Shaping a nanobody against a CHAP domain-containing protein

Target sequence, possibly a single domain, of the CHAP domain-containing protein from Candidatus Minimicrobia vallesae: MLFGISTTTSASRSWLTASVGNRYAAGNCTWYAYERRLQLGRPIGSFWGNANTWATSARAAGFVVNNTPAPGAIFQTVWGGYGYGHVGIVERVDGGVVYVCDMNYAGYGIISSRIVPLAEAVLYNFIH

Starting nanobody sequence: QVQLQESGGGLVQAGGSLRLSCAASGTTVSENTSGWYRQAPGKEREFVATINFEGSTNYADSVKGRFTISRDNAKNTVYLQMNSLKPEDTAVYYCAVELRGRLFKLYWGQGTQVTVSS

Here is the predicted structure of the unmutated complex.
Amino acid sequence: MLFGISTTTSASRSWLTASVGNRYAAGNCTWYAYERRLQLGRPIGSFWGNANTWATSARAAGFVVNNTPAPGAIFQTVWGGYGYGHVGIVERVDGGVVYVCDMNYAGYGIISSRIVPLAEAVLYNFIH
Amino acid sequence: QVQLQESGGGLVQAGGSLRLSCAASGTTVSENTSGWYRQAPGKEREFVATINFEGSTNYADSVKGRFTISRDNAKNTVYLQMNSLKPEDTAVYYCAVELRGRLFKLYWGQGTQVTVSS
Repeated sequence: MLFGISTTTSASRSWLTASVGNRYAAGNCTWYAYERRLQLGRPIGSFWGNANTWATSARAAGFVVNNTPAPGAIFQTVWGGYGYGHVGIVERVDGGVVYVCDMNYAGYGIISSRIVPLAEAVLYNFIH
Repeated sequence: QVQLQESGGGLVQAGGSLRLSCAASGTTVSENTSGWYRQAPGKEREFVATINFEGSTNYADSVKGRFTISRDNAKNTVYLQMNSLKPEDTAVYYCAVELRGRLFKLYWGQGTQVTVSS
């Protein structure tokens, strides 16, 4: 299957074949965040654990972690994910709103987008 | 029916301490993620601290080193120890619990007022 192509998802081949070093489970939010960071030229570690530990792991790896959203940053929260937290990617910050794209929020393997009010950014971590 | 009842708020002078309690019923705090948020007049509700089912904690930068979240599983209660209080800590403090699941569905307490005078 490394060279197989799904005829139903040919426009998205990069999502069917995990990048080298992506050790997160396919279909999960962590898998998506890893791939999206790589697409953005801002790679991250492969051994950061479940989403709820990513802020701690990122700090230990020398990444800047704070409450300030910015495009390309990882949105990270300890809520959701069956108690293991959730991550996504900030795609845009505009008009008092943080736009986040993620996987496994709307369903396994489903990419979706959410709005987080900028005033609530202090409730979450952002990994730069 | 999850119910959360906060207590321990009050008036305190700057530099003082308070300990907030959140007694839970209808759920078990040891199996869920619990947290504290606060809302000052005219401002958005903001994150303060969380503790997950494994005891892993996270804090807002504005309270790190001054506040400690903990829980007592036998009493089914979550605590917020607040030290070195400042006037900007004045707010209504809300307890929140999420039953383990994929979606961010939170249950909230009614809030307890903390007022820090200068």

The site centers on a target loop carrying Trp79, Gly80 and Tyr82. In the starting design, binder residues Thr33, Tyr37, Thr50, Ala96, Glu98 and Leu106 surround Trp79. Tyr37 also hydrogen-bonds to it, and Glu98 to the Gly80 backbone. From the binder's CDR3, Arg100 meets target Tyr82, while Leu103 and Phe104 lie against target Tyr105.

Numbering is sequential along each chain and follows no antibody scheme. All structures and binding outcomes here are computed, and would need experiments to confirm them.

If S34R, E54R and R102Q go into the binder, is the complex more or less stable?

Prediction: More stable, so this candidate becomes the running best. Binder Arg54 in CDR2 grazes target Tyr84, where glutamate had no steady partner. Position 34 still only brushes target Trp79, and position 102 stays out of contact. Binder Thr33 and Asn52 gain hydrogen bonds to the backbones of target Gly83 and Tyr82, respectively. These may explain the gain, but no single replacement can be credited.

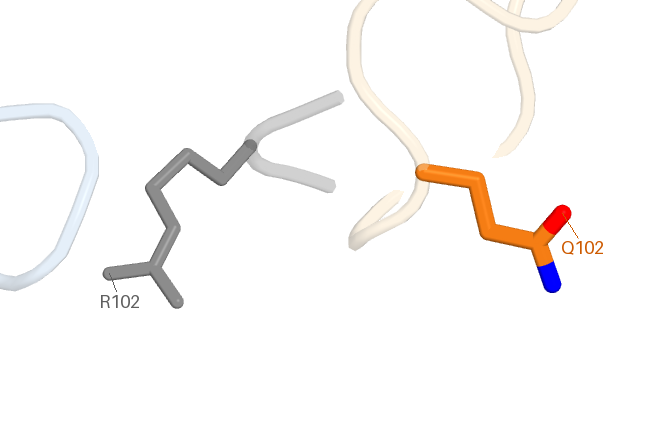
R102Q, with the old side chain gray and the new one orange; target residues, blue in close-ups, are too distant to be drawn. Dashes in these pictures mark polar contacts in a single prediction; the text counts only contacts that most of the models share.

What's the likely effect of G35R?

Prediction: Likely a large loss in binding. Binder Gly35 in CDR1 sits at the edge of target Trp79, and with arginine there the binder cannot be placed reliably. A long, charged side chain probably has no room beside the ring.

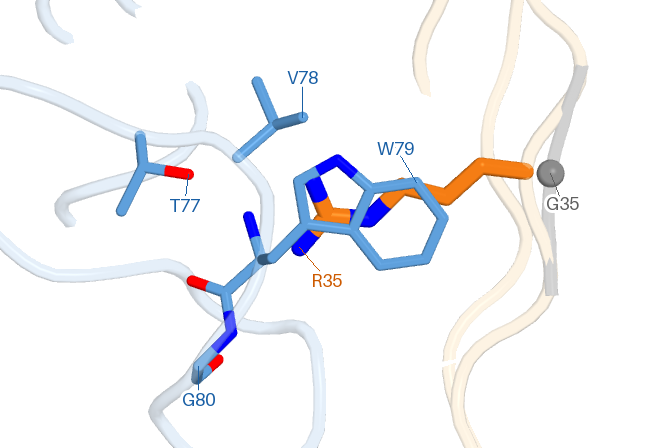
G35R overlaid on the earlier pose, with target Thr77, Val78, Trp79 and Gly80.

Is the N52R candidate expected to keep, gain or lose binding?

Prediction: Likely to lose a great deal. Binder Asn52 in CDR2 hydrogen-bonds to the target Tyr82 backbone and rests on Gly83, whereas the arginine version finds no convincing fit. Such a close approach to backbone seems to suit a short polar side chain.

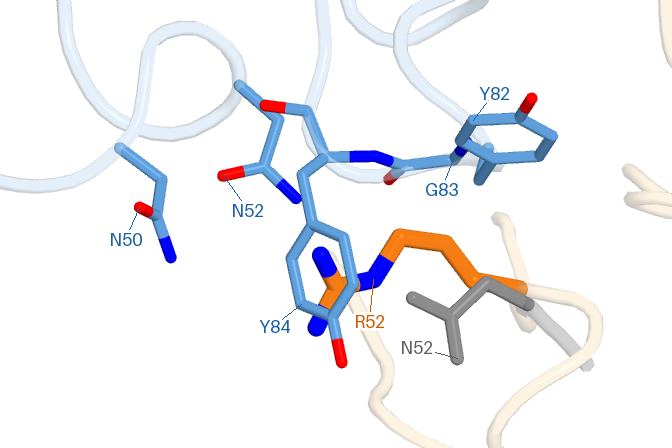
N52R overlaid on the earlier pose, near target Tyr82, Gly83 and Tyr84.

Is F53W an upgrade over the running best for binding?

Prediction: No, it's a downgrade. Binder Phe53 lies against target Tyr82, while tryptophan hydrogen-bonds to that residue's backbone instead. Binder Asn52 shifts its bond from Tyr82 to target Gly83, and binder Thr33 loses its hold on Gly83. The larger ring appears to cost its neighbors more than it adds.

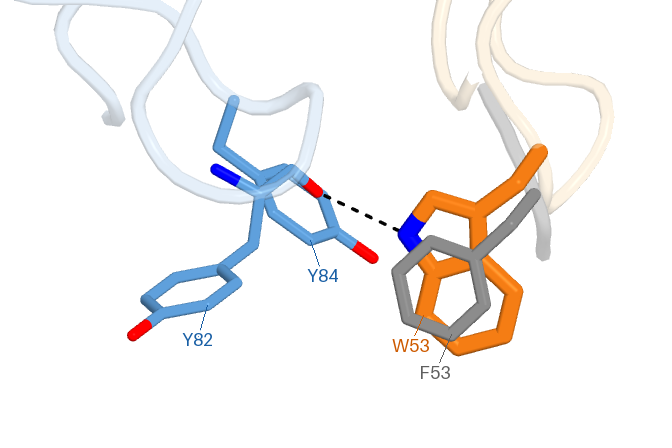
F53W with target Tyr82 and Tyr84.

Any binding penalty from R34K with G35I?

Prediction: Yes, a heavy one. Both CDR1 positions lightly touch target Trp79 beforehand, and no dependable complex emerges afterward. Lysine preserves the charge at 34, so crowding at 35 is the likelier cause, as with G35R, though the pair is not separated.

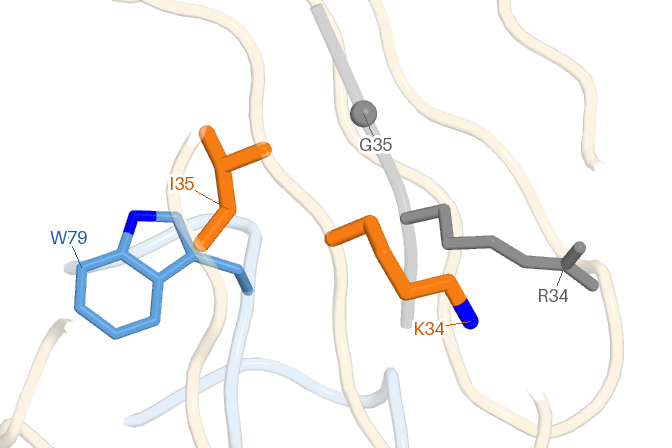
G35I and R34K with target Trp79.

Does F53A with E98K strengthen how the binder holds onto the target?

Prediction: No, binding gets far weaker, and the binder's placement becomes uncertain. Alanine removes the ring that meets target Tyr82. Lysine reverses the charge of binder Glu98, which lies along target Trp79, and its side chain cannot accept a hydrogen bond from the Gly80 backbone. Either change could be responsible.

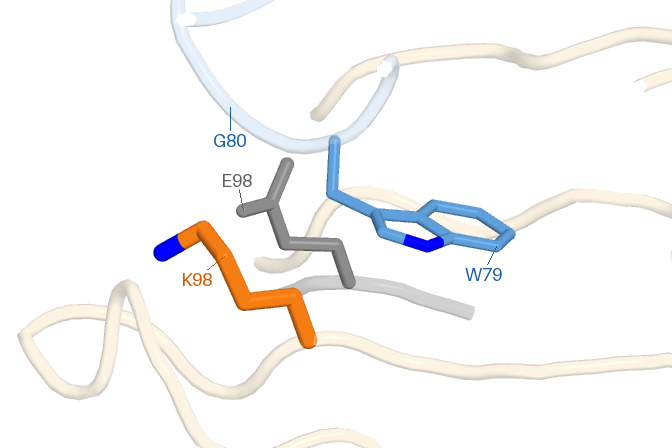
E98K with target Trp79 and Gly80.

With R54P and R100Y in the binder, would the complex be more or less stable?

Prediction: Much less stable, with no trustworthy bound arrangement. Binder Arg54 and Arg100 only skim target Tyr84 and Tyr82, respectively, so lost contacts explain little. Proline may distort CDR2, but the tyrosine in CDR3 could also contribute.

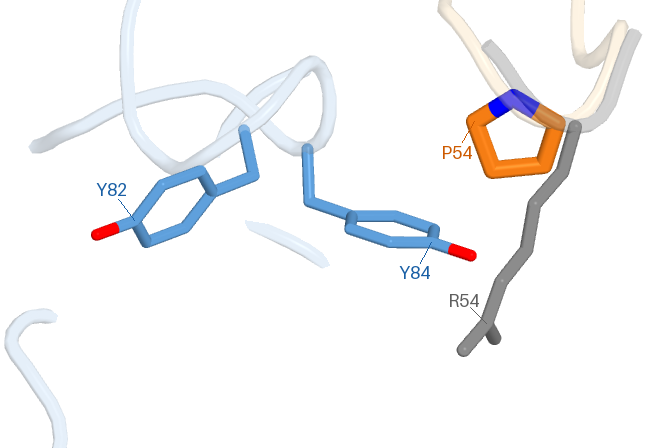
R54P with target Tyr82 and Tyr84.

What is S56K likely to do?

Prediction: Likely a large loss in binding. Binder Ser56 in CDR2 nestles against target Tyr84, and the lysine candidate has no well-defined placement. The spot may be too tight for a longer side chain.

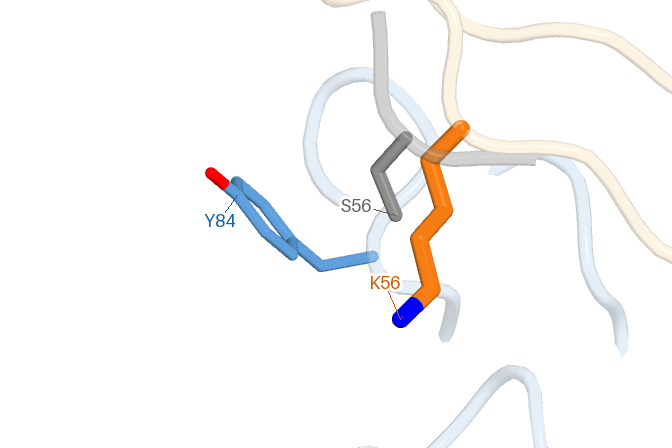
S56K with target Tyr84.

Should a candidate carrying N58Q and L103V keep, gain or lose binding?

Prediction: Likely to gain, and both replacements join the running best. Binder position 58 trades a hydrogen bond to the target Asn52 backbone for packing against target Val78. Binder Val103 keeps leucine's contact with target Tyr105 but gives up His86.

Nearby, binder Thr50 reaches Val78, binder Arg54 hydrogen-bonds to target Tyr84, and binder Asn52 moves its bond from target Tyr82 to Gly83, which binder Thr33 releases. Better coverage of the nonpolar Val78 is a plausible benefit, though this candidate alone cannot divide the credit.

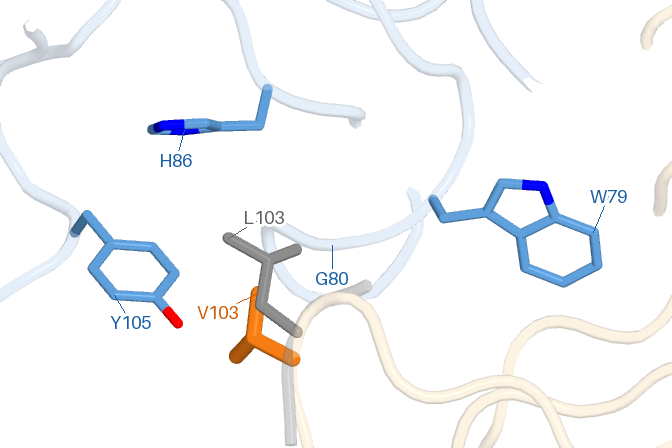
L103V with target Trp79, Gly80, His86 and Tyr105.

For binding, is Q58N an upgrade over the running best?

Prediction: No, it's a step down. Asparagine recovers its bond to the target Asn52 backbone, and binder Thr33 again meets target Gly83. However, binder positions 58 and 50 both leave target Val78, and the new bonds to target Gly83 and Tyr84 disappear. With binder Val103 unchanged, this isolates an advantage for glutamine, perhaps from its longer reach.

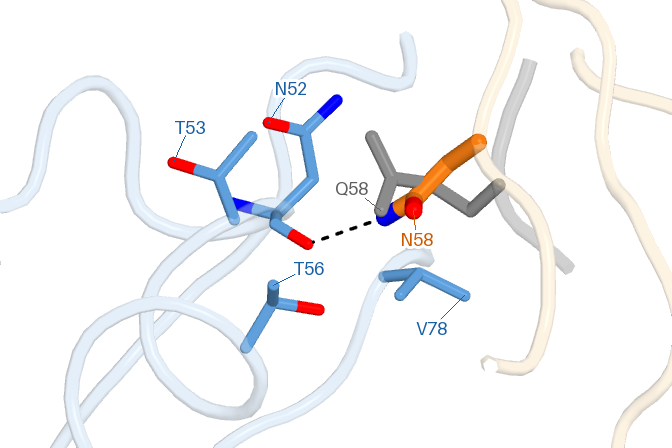
Q58N with target Asn52, Thr53, Thr56 and Val78.

Does S56I carry a binding penalty?

Prediction: Yes, a large one. In the running best, binder Ser56 only grazes target Asn52, while isoleucine settles against target Tyr84. That added contact does not explain the loss. Since lysine also fares badly, the position seems to prefer a small polar residue.

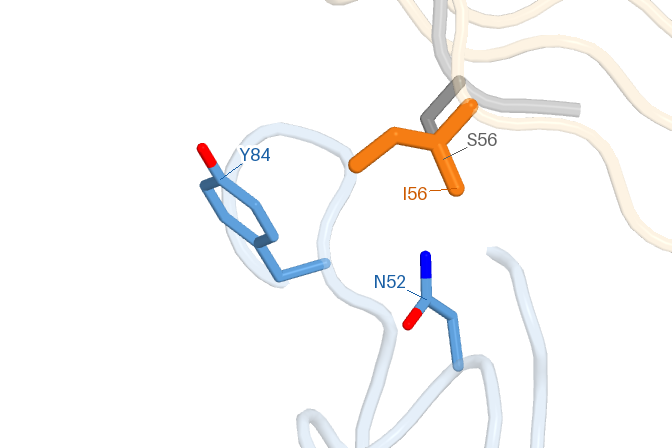
S56I with target Asn52 and Tyr84.

Does Q58V strengthen the binder's hold?

Prediction: Yes, it strengthens binding, and Val58 enters the running best. Valine keeps glutamine's contact with target Val78 and adds packing against target Asn52. Valine is short, so length alone cannot be what matters. Across the three residues tried, nonpolar contact with Val78 seems more valuable than asparagine's hydrogen bond.

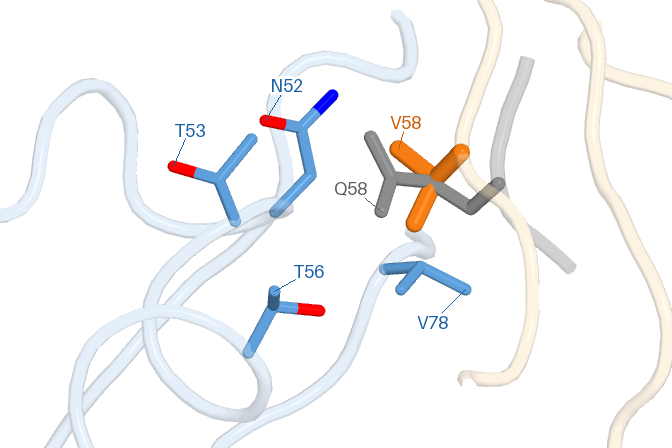
Q58V with target Asn52, Thr53, Thr56 and Val78.

If R54E, Y59H and F104Y go in together, is the complex more or less stable?

Prediction: Less stable. Binder Glu54 hydrogen-bonds to target Tyr84, which arginine now only brushes, and binder His59 makes a faint new contact with target Thr56. At binder position 104, tyrosine keeps target Tyr105 but exchanges Thr77 and His86 for Phe75 and Arg114. Its hydroxyl may displace the ring, although the other replacements could equally be at fault.

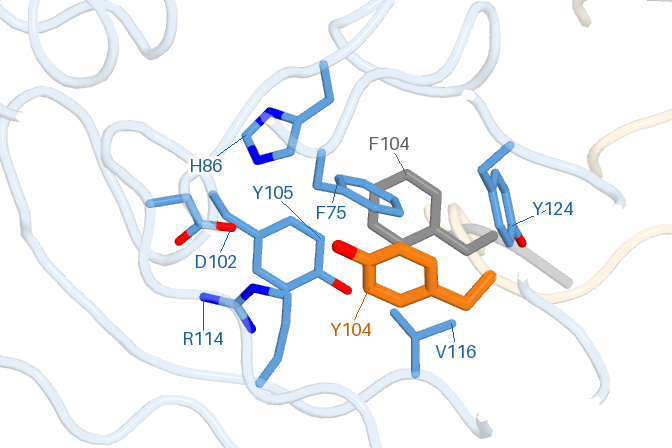
F104Y with target residues including Phe75, His86, Tyr105 and Arg114.

What's the likely effect of T50Y with L106F?

Prediction: Likely a severe loss in binding, with no reliable model of the complex. Binder Thr50 touches target Val78 and Trp79, and binder Leu106 in CDR3 also lines Trp79. Larger aromatic side chains may overfill the space the tryptophan occupies.

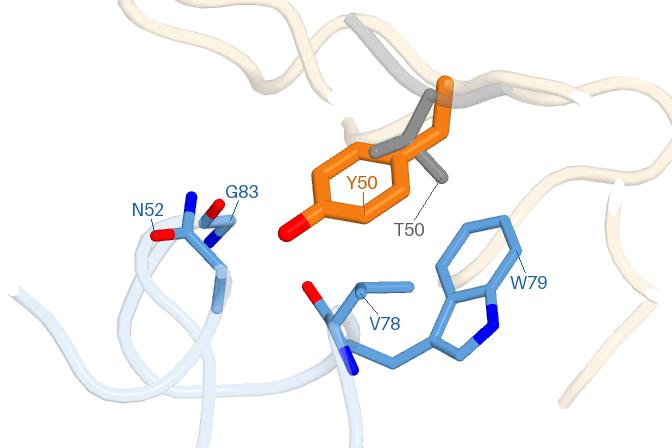
T50Y overlaid on the earlier pose, with target Asn52, Val78, Trp79 and Gly83.

Is a candidate with G35E, F53D and V97K expected to keep, gain or lose binding?

Prediction: Likely to lose heavily, leaving no clear bound position. Binder Gly35 and Val97 border target Trp79, and binder Phe53 leans on target Tyr82. All three become charged, and burying charge beside these rings is probably costly, though the individual effects are unknown.

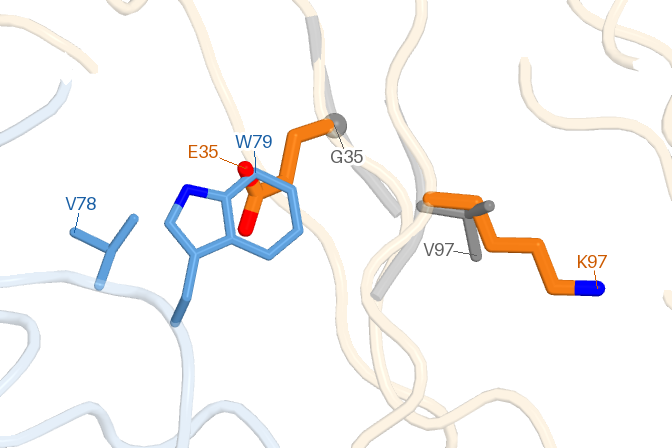
G35E and V97K overlaid on the earlier pose, with target Val78 and Trp79.

Is T50I a binding upgrade over the running best?

Prediction: No, it's a major downgrade. Isoleucine touches target Val78 and Trp79 just as threonine does, while binder Phe53 and Arg54 add contacts with target Gly83 and Tyr84. The contacts do not account for the drop; extra bulk or the missing hydroxyl might.

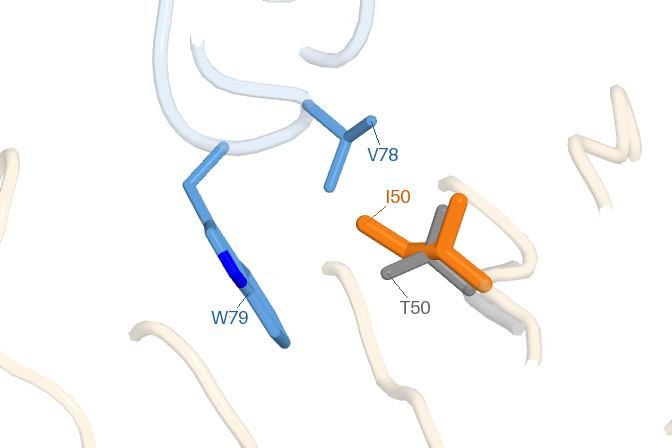
T50I with target Val78 and Trp79.

Any binding penalty from T50S?

Prediction: None; it's a bonus, and Ser50 joins the running best. Serine stays against target Val78 but withdraws from Trp79, and binder Phe53 gains contact with target Gly83. Dropping a methyl group while keeping the hydroxyl may ease crowding, which fits the poor results with isoleucine and tyrosine.

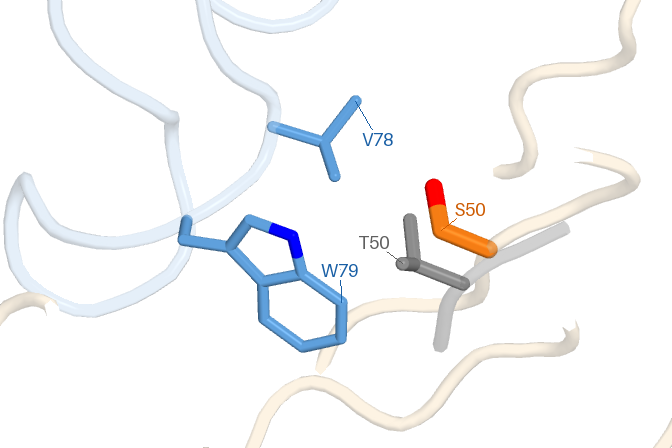
T50S with target Val78 and Trp79.

Does V97P tighten the binder's grip on the target?

Prediction: No, binding gets much weaker. Either residue at this CDR3 position makes only glancing contact with target Trp79. Binder Phe104 loses target His86, although other binder residues gain contacts with target Phe75, Tyr82 and Tyr84. These shifts give no clear explanation, but proline may strain the base of the loop.

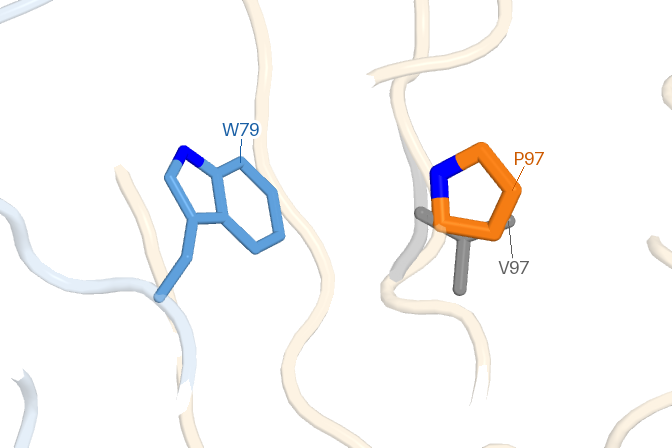
V97P with target Trp79.

The best design overall is the T50S candidate, which carries S34R, T50S, E54R, N58V, R102Q and L103V. It is predicted to bind far better than the start, with a confidently modelled interface.

Final sequence: QVQLQESGGGLVQAGGSLRLSCAASGTTVSENTRGWYRQAPGKEREFVASINFRGSTVYADSVKGRFTISRDNAKNTVYLQMNSLKPEDTAVYYCAVELRGQVFKLYWGQGTQVTVSS

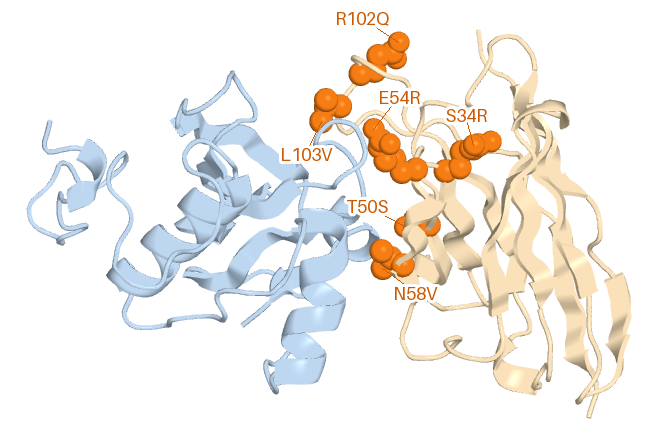
The whole final complex, with the target pale blue, the binder pale orange and side chains that differ from the start as orange spheres.

The predictions favor a binder that encloses target Trp79 without crowding it. Binder Thr33, Tyr37, Ala96, Glu98 and Leu106 form that enclosure, with hydrogen bonds from Tyr37 to the tryptophan and from Glu98 to the target Gly80 backbone. Beside target Val78, they favor a small hydroxyl side chain at binder position 50 and a compact nonpolar one at 58. Along target Tyr82 to Tyr84, the binder does best keeping the short amide of Asn52, the plain ring of Phe53 and the small Ser56.

In the final model, the aromatic binder Phe104 sits among target Phe75, Thr77, His86, Tyr105 and Arg114, with binder Val103 also on Tyr105. The framework adds contacts that no candidate tests: binder Phe47 on target Val78, Glu44 on target Val122, Tyr37 and Trp108 on target Leu123, and a salt bridge from Asp61 to target Arg59.

The predictions argue against larger side chains at binder positions 35, 50, 52, 53 and 56, against proline at 97 and, less certainly, against new or reversed charges around target Trp79. On this surface, an added contact is no guarantee of better predicted binding, and a smaller side chain can be the better fit.